# Swapping side chains on a nanobody against RelE

The target is the addiction module toxin RelE from an unclassified Candidatus Micrarchaeota.

Target sequence: MSVKVKLVNEARDEYERLREETKLQTARGIGNSDEIRLPSSINRKAELLKSNPAYGDKIPRKLWPKELAAKYALTNLWRVELTNFWRMLYILKGDEVELLCFVLVISDHRRYDKLFGYKRR

Starting nanobody (numbered sequentially, like the target): QVQLVESGGGLVQAGGSLRLSCAASRSDPNYIPGGWYRQAPGKQRELVADISSRGRIIYADSVKGRFTIARDNAKNTAYLQMNSLKPEDTAVYYCNAYNVIELNNELWGQGTQVTVSS

Modelled complex:
């Protein structure tokens, strides 16, 4: 069985932004910002998901953000933690030959809480 | 299958110029060539220049002002114009393409030798 990890829509844009910033900081000799460590953390978790697509935490349906559920017609939703409190949300689709992890959201803690409707004080 | 082919390397005198090209063997819009790296003997591979799928350009400080990166999207080909070459630019130059929709799916060329004589 083949497992692939794909980025869609806003998650693709966010990863591209993070990749660009990492390259910029690396070219300047900067080694320890969030933007430098996030793409490697994303890539490492993608390798774990290729080995075990259920590695993350399955999010109960009652907690799914309504806008996300409607936009993607969700049948499942999973979360994996990244460095520095960032999160990656994904959905599993496929069959016995090929399983796809579609990464829908890559977000920091603040945007994650807003997406799930958690209040801030 | 998509493969990357570098060309344009060679021997040049200090102060000279070379233009490297990196082309994908097949048209596949998901693979974007645009990363140039180099490795001198006994050293680690280092980033030289990158142009992202969105056109953002980044240069290593050691080449800024001397090298220019560009991409022709119609030909899916990346270029590295290297001017004012110095002996310390001598290395094998590698191009890189990443897949814009699939994580951990990138391609590397086999490399082209650039030798700058004093």
């Amino acid at each position: 069985m083949s497992v692939k990890v794909k980025l869609v829509n806003e998650a693709r844009d966010e990863y591209e932004r993070l990749r660009e910033e990492t390259k910029l900081q690396t070219a300047r000799g900067i080694g320890n910002s969030d933007e430098i460590r996030l793409p490697s953390s994303i890539n490492r978790k993608a390798e774990l998901l290729k080995s075990n697509p259920a590695y993350g935490d399955k999010i109960p349906r009652k907690l799914w953000p309504k806008e996300l559920a409607a936009k993607y017609a969700l049948t499942n939703l999973w979360r994996v933690e990244l460095t520095n409190f960032w999160r990656m949300l994904y959905i599993l689709k496929g069959d016995e030959v090929e399983l796809l992890c579609f990464v829908l959201v890559i977000s920091d803690h603040r945007r994650y809480d807003k997406l799930f409707g958690y209040k801030r004080r | 299958q998509v493969q990357l082919v570098e060309s344009g390397g060679g021997l040049v005198q200090a102060g000279g110029s070379l233009r490297l090209s990196c082309a994908a063997s097949r048209s596949d819009p998901n693979y974007i060539p645009g990363g140039w790296y180099r490795q001198a003997p006994g050293k680690q591979r280092e980033l030289v220049a990158d142009i992202s799928s969105r056109g953002r350009i980044i240069y290593a400080d050691s080449v800024k002002g001397r090298f220019t990166i560009a991409r022709d999207n119609a030909k899916n080909t990346a270029y590295l114009q290297m001017n004012s070459l110095k002996p310390e630019d001598t290395a094998v130059y590698y191009c890189n393409a990443y897949n814009v929709i699939e994580l951990n799916n990138e391609l590397w060329g086999q490399g082209t030798q650039v030798t700058v004589s004093s």

All structures and outcomes here are model predictions, and none has been checked by experiment.

## CDR2, CDR3 and the target's helices

Round 1. Which better describes the nanobody with S52T, S53R and R54P in CDR2: a stronger binder than the starting design, or a weaker one?

Prediction: A weaker one. T52 keeps serine's hydrogen bond to target E20, but P54 cannot replace arginine's salt bridge to it. R53 gives up hydrogen bonds to target E16 and puts a positive charge near target R12, probably a further cost. The starting design remains the baseline, which changes only when a round improves on it.

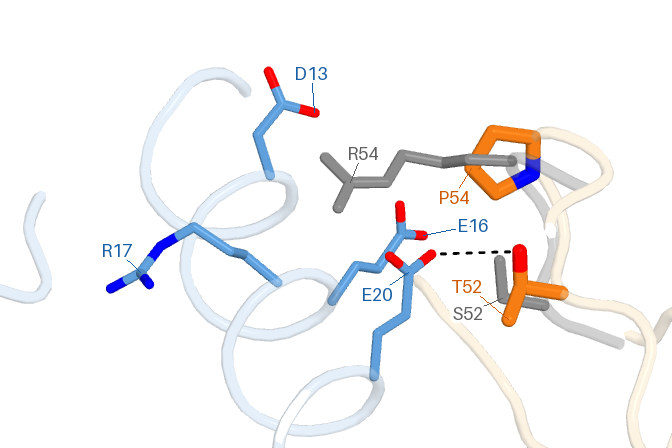
S52T and R54P near target E16 and E20, with old side chains gray, new ones orange and target residues blue. Only one of the repeated predictions is pictured each time, with dashes for its possible hydrogen bonds; the description keeps to bonds found in a majority of the models.

Round 2. With D50S in CDR2 and L103F and N104Y in CDR3, would the nanobody lose grip?

Prediction: Yes, its grip would loosen greatly. The pose shifts, and S50 lacks aspartate's salt bridge to target R19. F103 still lies against target L7, Y15, I42 and A46, but leucine's backbone hydrogen bond to target V5 is gone. Y104 bonds to target K50 instead of N43 and E47.

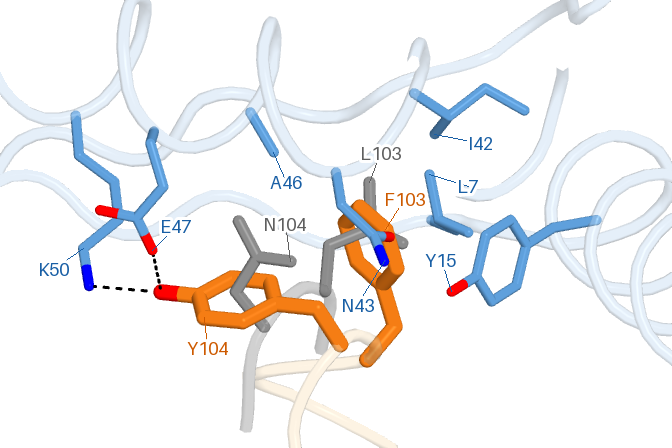
L103F and N104Y among target L7, Y15, I42, A46 and K50.

Round 3. Does binding survive Y98K, L103I and N104Y, all in CDR3, intact?

Prediction: No, it weakens sharply. K98 trades tyrosine's hydrogen bond with target E16 for a salt bridge, but may be repelled by nearby target K23. I103 loses contact with target I42 and the backbone bond to V5. Y104 bonds to the backbone of target N43 and R44, but no longer to E47.

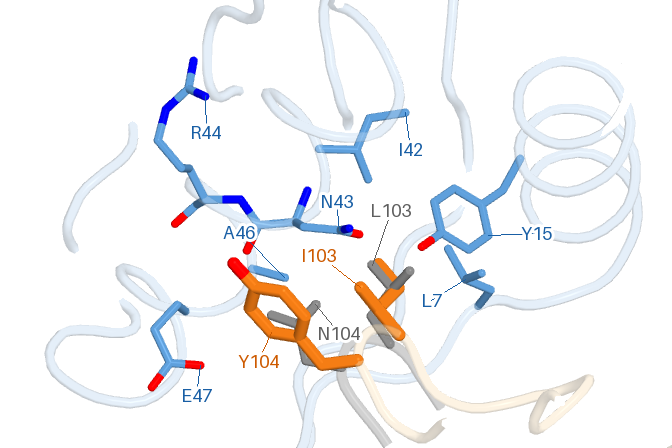
L103I and N104Y beside target Y15, I42, N43 and R44.

Round 4. Do S52K in CDR2 and I101D and N104R in CDR3 make a stronger binder or a weaker one?

Prediction: A much weaker one. No reliable binding arrangement emerges, so the new contacts are unknown. Three charges replace neutral residues that met target E20, L7 and R12, and N43 and E47; any could be responsible.

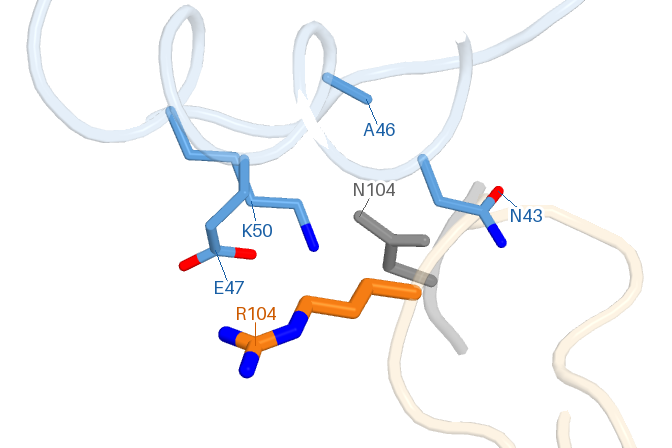
N104R with target N43, A46, E47 and K50.

Round 5. Would R54Q, I101Y and L103M loosen the nanobody's grip?

Prediction: Yes, it would loosen. Y101 and M103 preserve the backbone bonds to target L7 and V5 and the surrounding packing. Neutral Q54, however, loses the salt bridge to target E20 and only grazes E16, a plausible cause. Nanobody Y37 and D50 also lose their bonds to target K23 and R19.

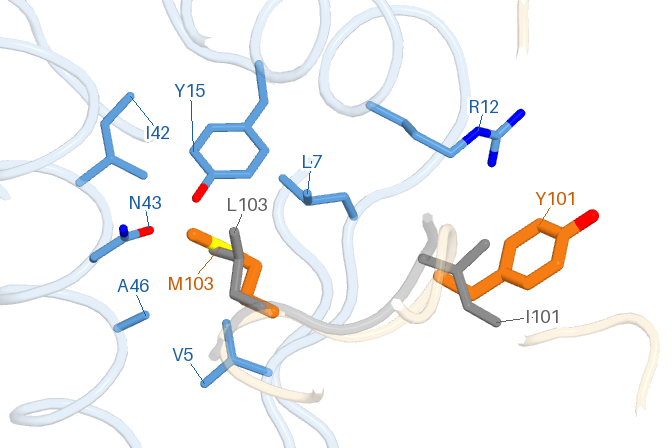
L103M and I101Y near target V5, L7, R12 and Y15.

Round 6. Does binding survive the single CDR2 swap R56K intact?

Prediction: Yes, essentially intact. Lysine still rests against target E20 but lacks arginine's salt bridges to E20 and E21, suggesting that they add little. The baseline keeps R56.

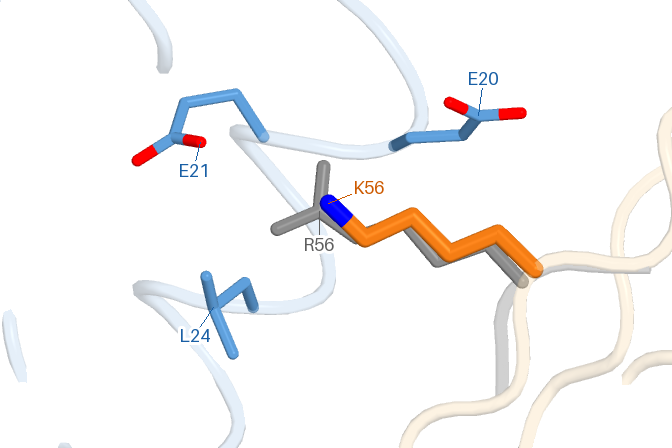
R56K beside target E20, E21 and L24.

Round 7. Is the S52T, Y98V variant a stronger binder than the baseline, or a weaker one?

Prediction: A weaker one. T52 again holds target E20. V98 still touches target R19, but has neither the reach nor the hydroxyl to engage E16. Nanobody Y37, D50 and S53 each lose a bond too, so the effect may spread beyond the swapped sites.

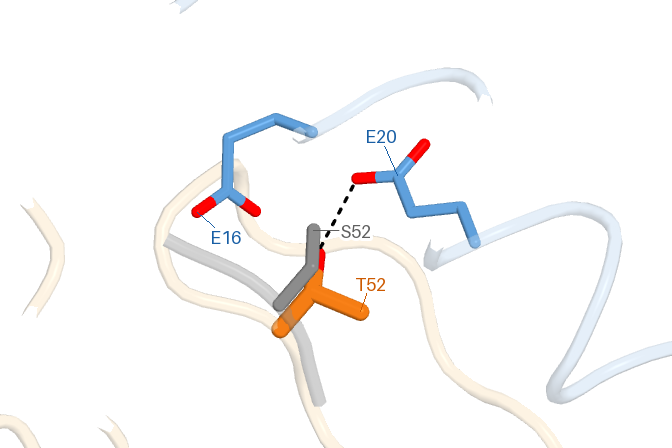
S52T beside target E16 and E20.

## CDR1 and the neighbouring loops

Round 8. With Y31I and G34S in CDR1 and I101V in CDR3, would the nanobody lose grip?

Prediction: No, its grip would tighten. S34 adds a hydrogen bond to target R19, which glycine has no side chain to make. V101 keeps the backbone bond to target L7 and the packing against R12, while nanobody L103 gains packing against target V5. Position 31 makes no lasting contact either way. The credit cannot be divided, and all three swaps enter the baseline.

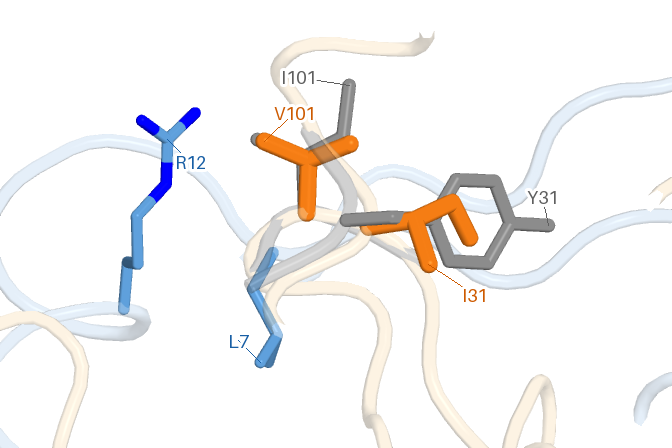
I101V and Y31I, shown with target L7 and R12.

Round 9. Does binding survive D50S and S52L in CDR2 intact?

Prediction: No, it weakens greatly. S50 loses the salt bridge to target R19. Leucine cannot make serine's hydrogen bond to target E20, and L52 lies against E16 and R17 instead. The pose shifts, breaking the bond between nanobody S34 and target R19.

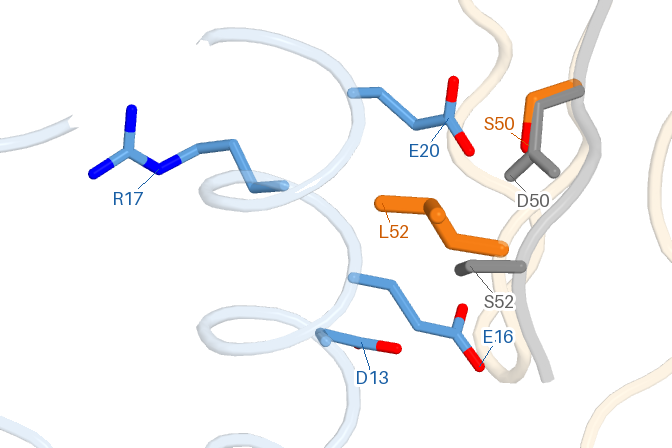
S52L and D50S near target E16, R17 and E20, with the old binder laid onto the new pose.

Round 10. Do R54S, R56H and I58L in CDR2 give a stronger binder or a weaker one?

Prediction: A far weaker one, with no dependable pose. Both arginines that paired with target E20 are gone, and the side chain against target K23 and L24 changes shape. Stripping positive charge from beside an acidic patch is a likely contributor.

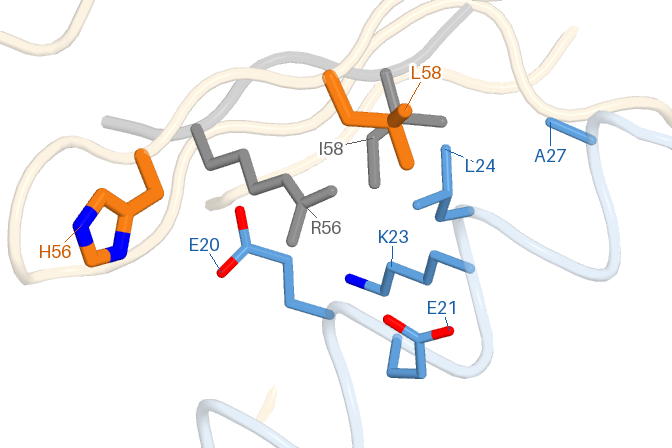
I58L and R56H near target E20, E21, K23 and L24.

Round 11. Would I58Q, Y98E and L103Y cost the nanobody its grip?

Prediction: Yes, it would loosen severely, and the placement becomes uncertain. Q58 puts a polar group where isoleucine met target L24, and E98 puts an acid where tyrosine bonded to acidic target E16. Y103 may also be too bulky for leucine's hydrophobic site.

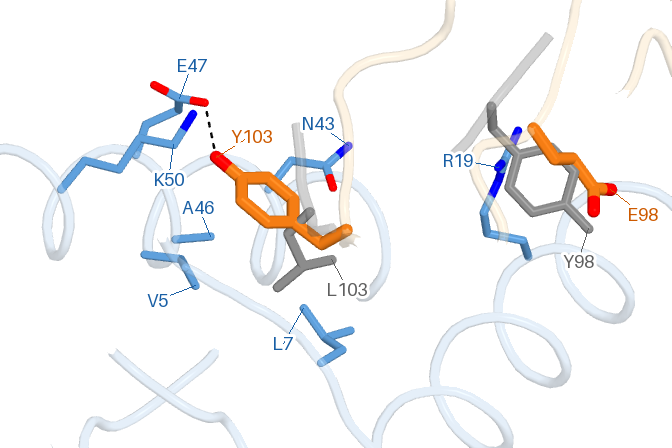
L103Y and Y98E with target V5, L7, R19 and A46.

## Around target E16, E20 and K50

Round 12. Does binding survive S53A in CDR2 and N104T in CDR3 intact?

Prediction: Yes, and it improves. Yet A53 gives up hydrogen bonds to target E16, and T104 those to target N43 and E47. The backbone of nanobody L103 now bonds to target K50, and target R19 pairs with nanobody E106 instead of S34 and D50. Both new bonds also appeared in weaker variants, so the contacts do not readily explain the gain. Both swaps join the baseline.

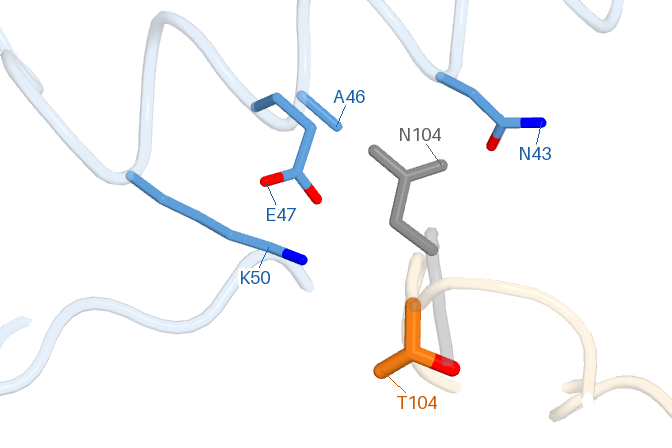
N104T near target N43, E47 and K50.

Round 13. Which describes the S52Y, R54T variant: a stronger binder or a weaker one?

Prediction: A much weaker one, whose position cannot be trusted. Both original residues bonded to target E20. A large ring may not fit where serine sat, and threonine cannot form arginine's salt bridge.

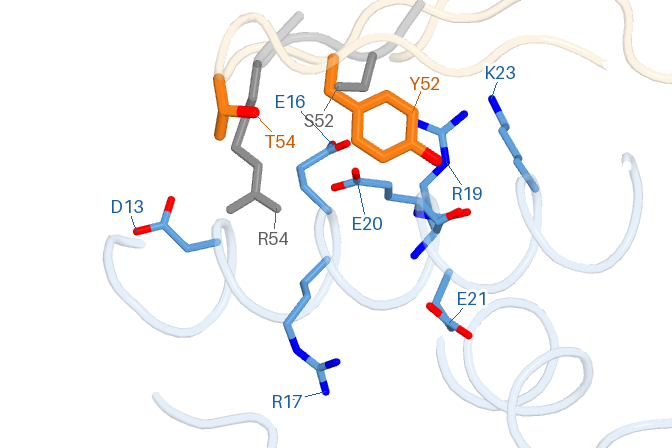
S52Y and R54T near target E16, R17 and E20.

Round 14. If R56K were made on the present baseline, would its grip loosen?

Prediction: No, its grip stays about the same. Here arginine and lysine both simply lean on target E20, which a long side chain of either kind can apparently do. R56 stays.

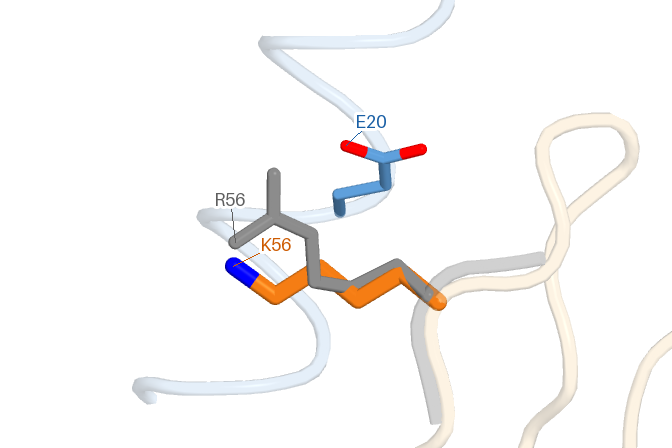
R56K against target E20.

Round 15. Does binding survive S34Y, Y98F and E102A intact?

Prediction: No, it weakens drastically, leaving no credible pose. F98 lacks the hydroxyl that bonded to target E16, Y34 adds bulk where serine just brushed target R19, and A102 shortens the side chain that lay against target K4. Their separate costs are unknown.

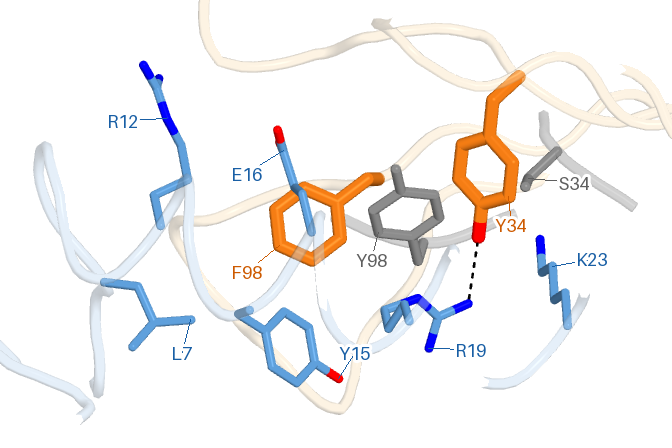
Y98F and S34Y near target Y15, E16 and R19.

Round 16. Do R54K, Y98S and E102S yield a stronger binder or a weaker one?

Prediction: A far weaker one, again without a reliable placement. K54 retains the charge that paired with target E20, but the serines are probably too short to replace tyrosine against target E16 and R19, or glutamate against K4. Lysine's own effect remains unclear.

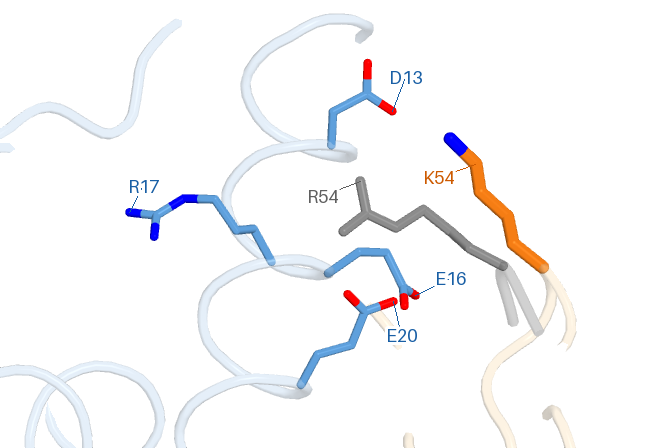
R54K near target E16 and E20, with the variant laid onto the earlier design's pose.

## CDR3 beside target E47

Round 17. With N105P alone, would the nanobody lose grip?

Prediction: No, its grip would tighten. Asparagine only skims target E47, and proline only skims E47 and K50, so contacts explain little. Proline restricts the backbone and may steady CDR3 in its bound shape. P105 joins the baseline.

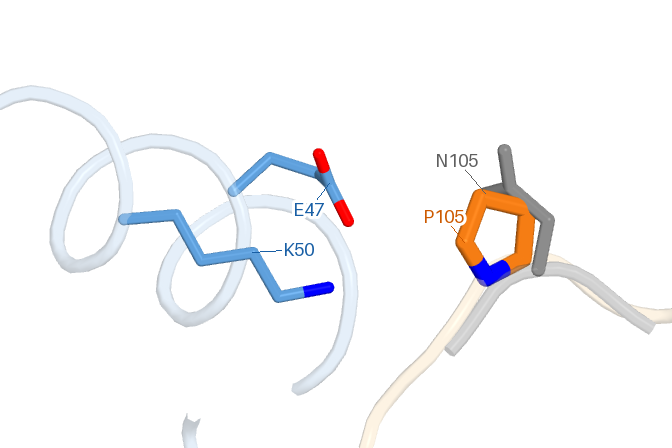
N105P beside target E47 and K50.

Round 18. Does binding survive the reversions S34G and T104N intact?

Prediction: Yes, about intact. G34 drops a faint contact with target R19. N104 hydrogen-bonds to target K50, which threonine hardly reached, and nanobody P105 settles against target E47. With no net gain, the baseline keeps S34 and T104.

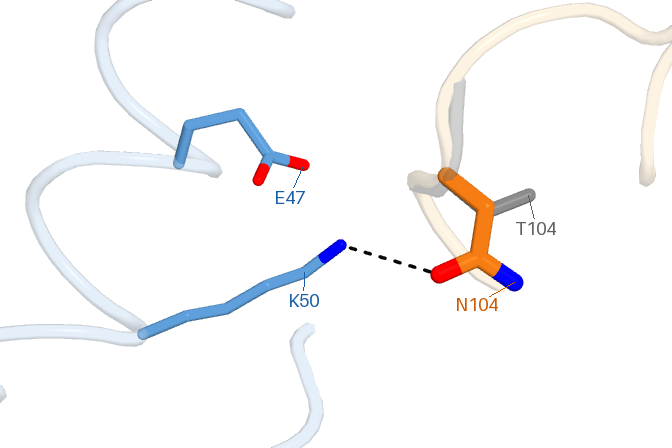
T104N beside target E47 and K50.

## The whole interface

The best design is the round 17 baseline, carrying Y31I, G34S, S53A, I101V, N104T and N105P. It is predicted to bind far better than the starting nanobody, with a confidently modelled interface.

Final sequence: QVQLVESGGGLVQAGGSLRLSCAASRSDPNIIPSGWYRQAPGKQRELVADISARGRIIYADSVKGRFTIARDNAKNTAYLQMNSLKPEDTAVYYCNAYNVVELTPELWGQGTQVTVSS

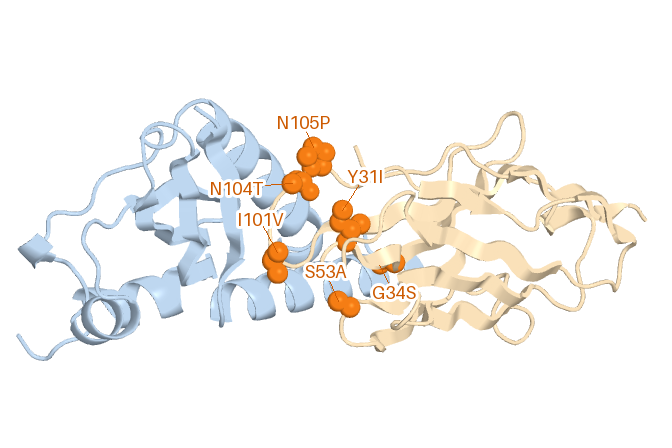
The final complex, with the target pale blue, the binder pale orange and side chains that differ from the start as orange spheres.

In CDR3, the predictions favor backbone hydrogen bonds from positions 101 and 103 to target strand residues L7 and V5. Valine suits 101, and leucine at 103 fits against target V5, L7, Y15, I42 and A46. Tyrosine at 98 offers both a ring for packing and a hydroxyl for target E16. Nanobody E102 and E106 meet target K4 and R19. Proline at 105 is the only swap shown to help by itself.

In CDR2, the predictions favor a small hydroxyl-bearing serine at 52 and arginine at 54, both bonding to target E20, with arginine or lysine at 56. Hydrophobic I58 covers target K23 and L24, while D50 and framework Y37 bond to target K23. Positions 53 and 104 can do without their hydrogen bonds.

The predictions argue against replacing R54, Y98 or L103, and against bulky residues at 52 or 104. Every variant with such a swap fared worse, although each carried other swaps, so no single one can take the blame.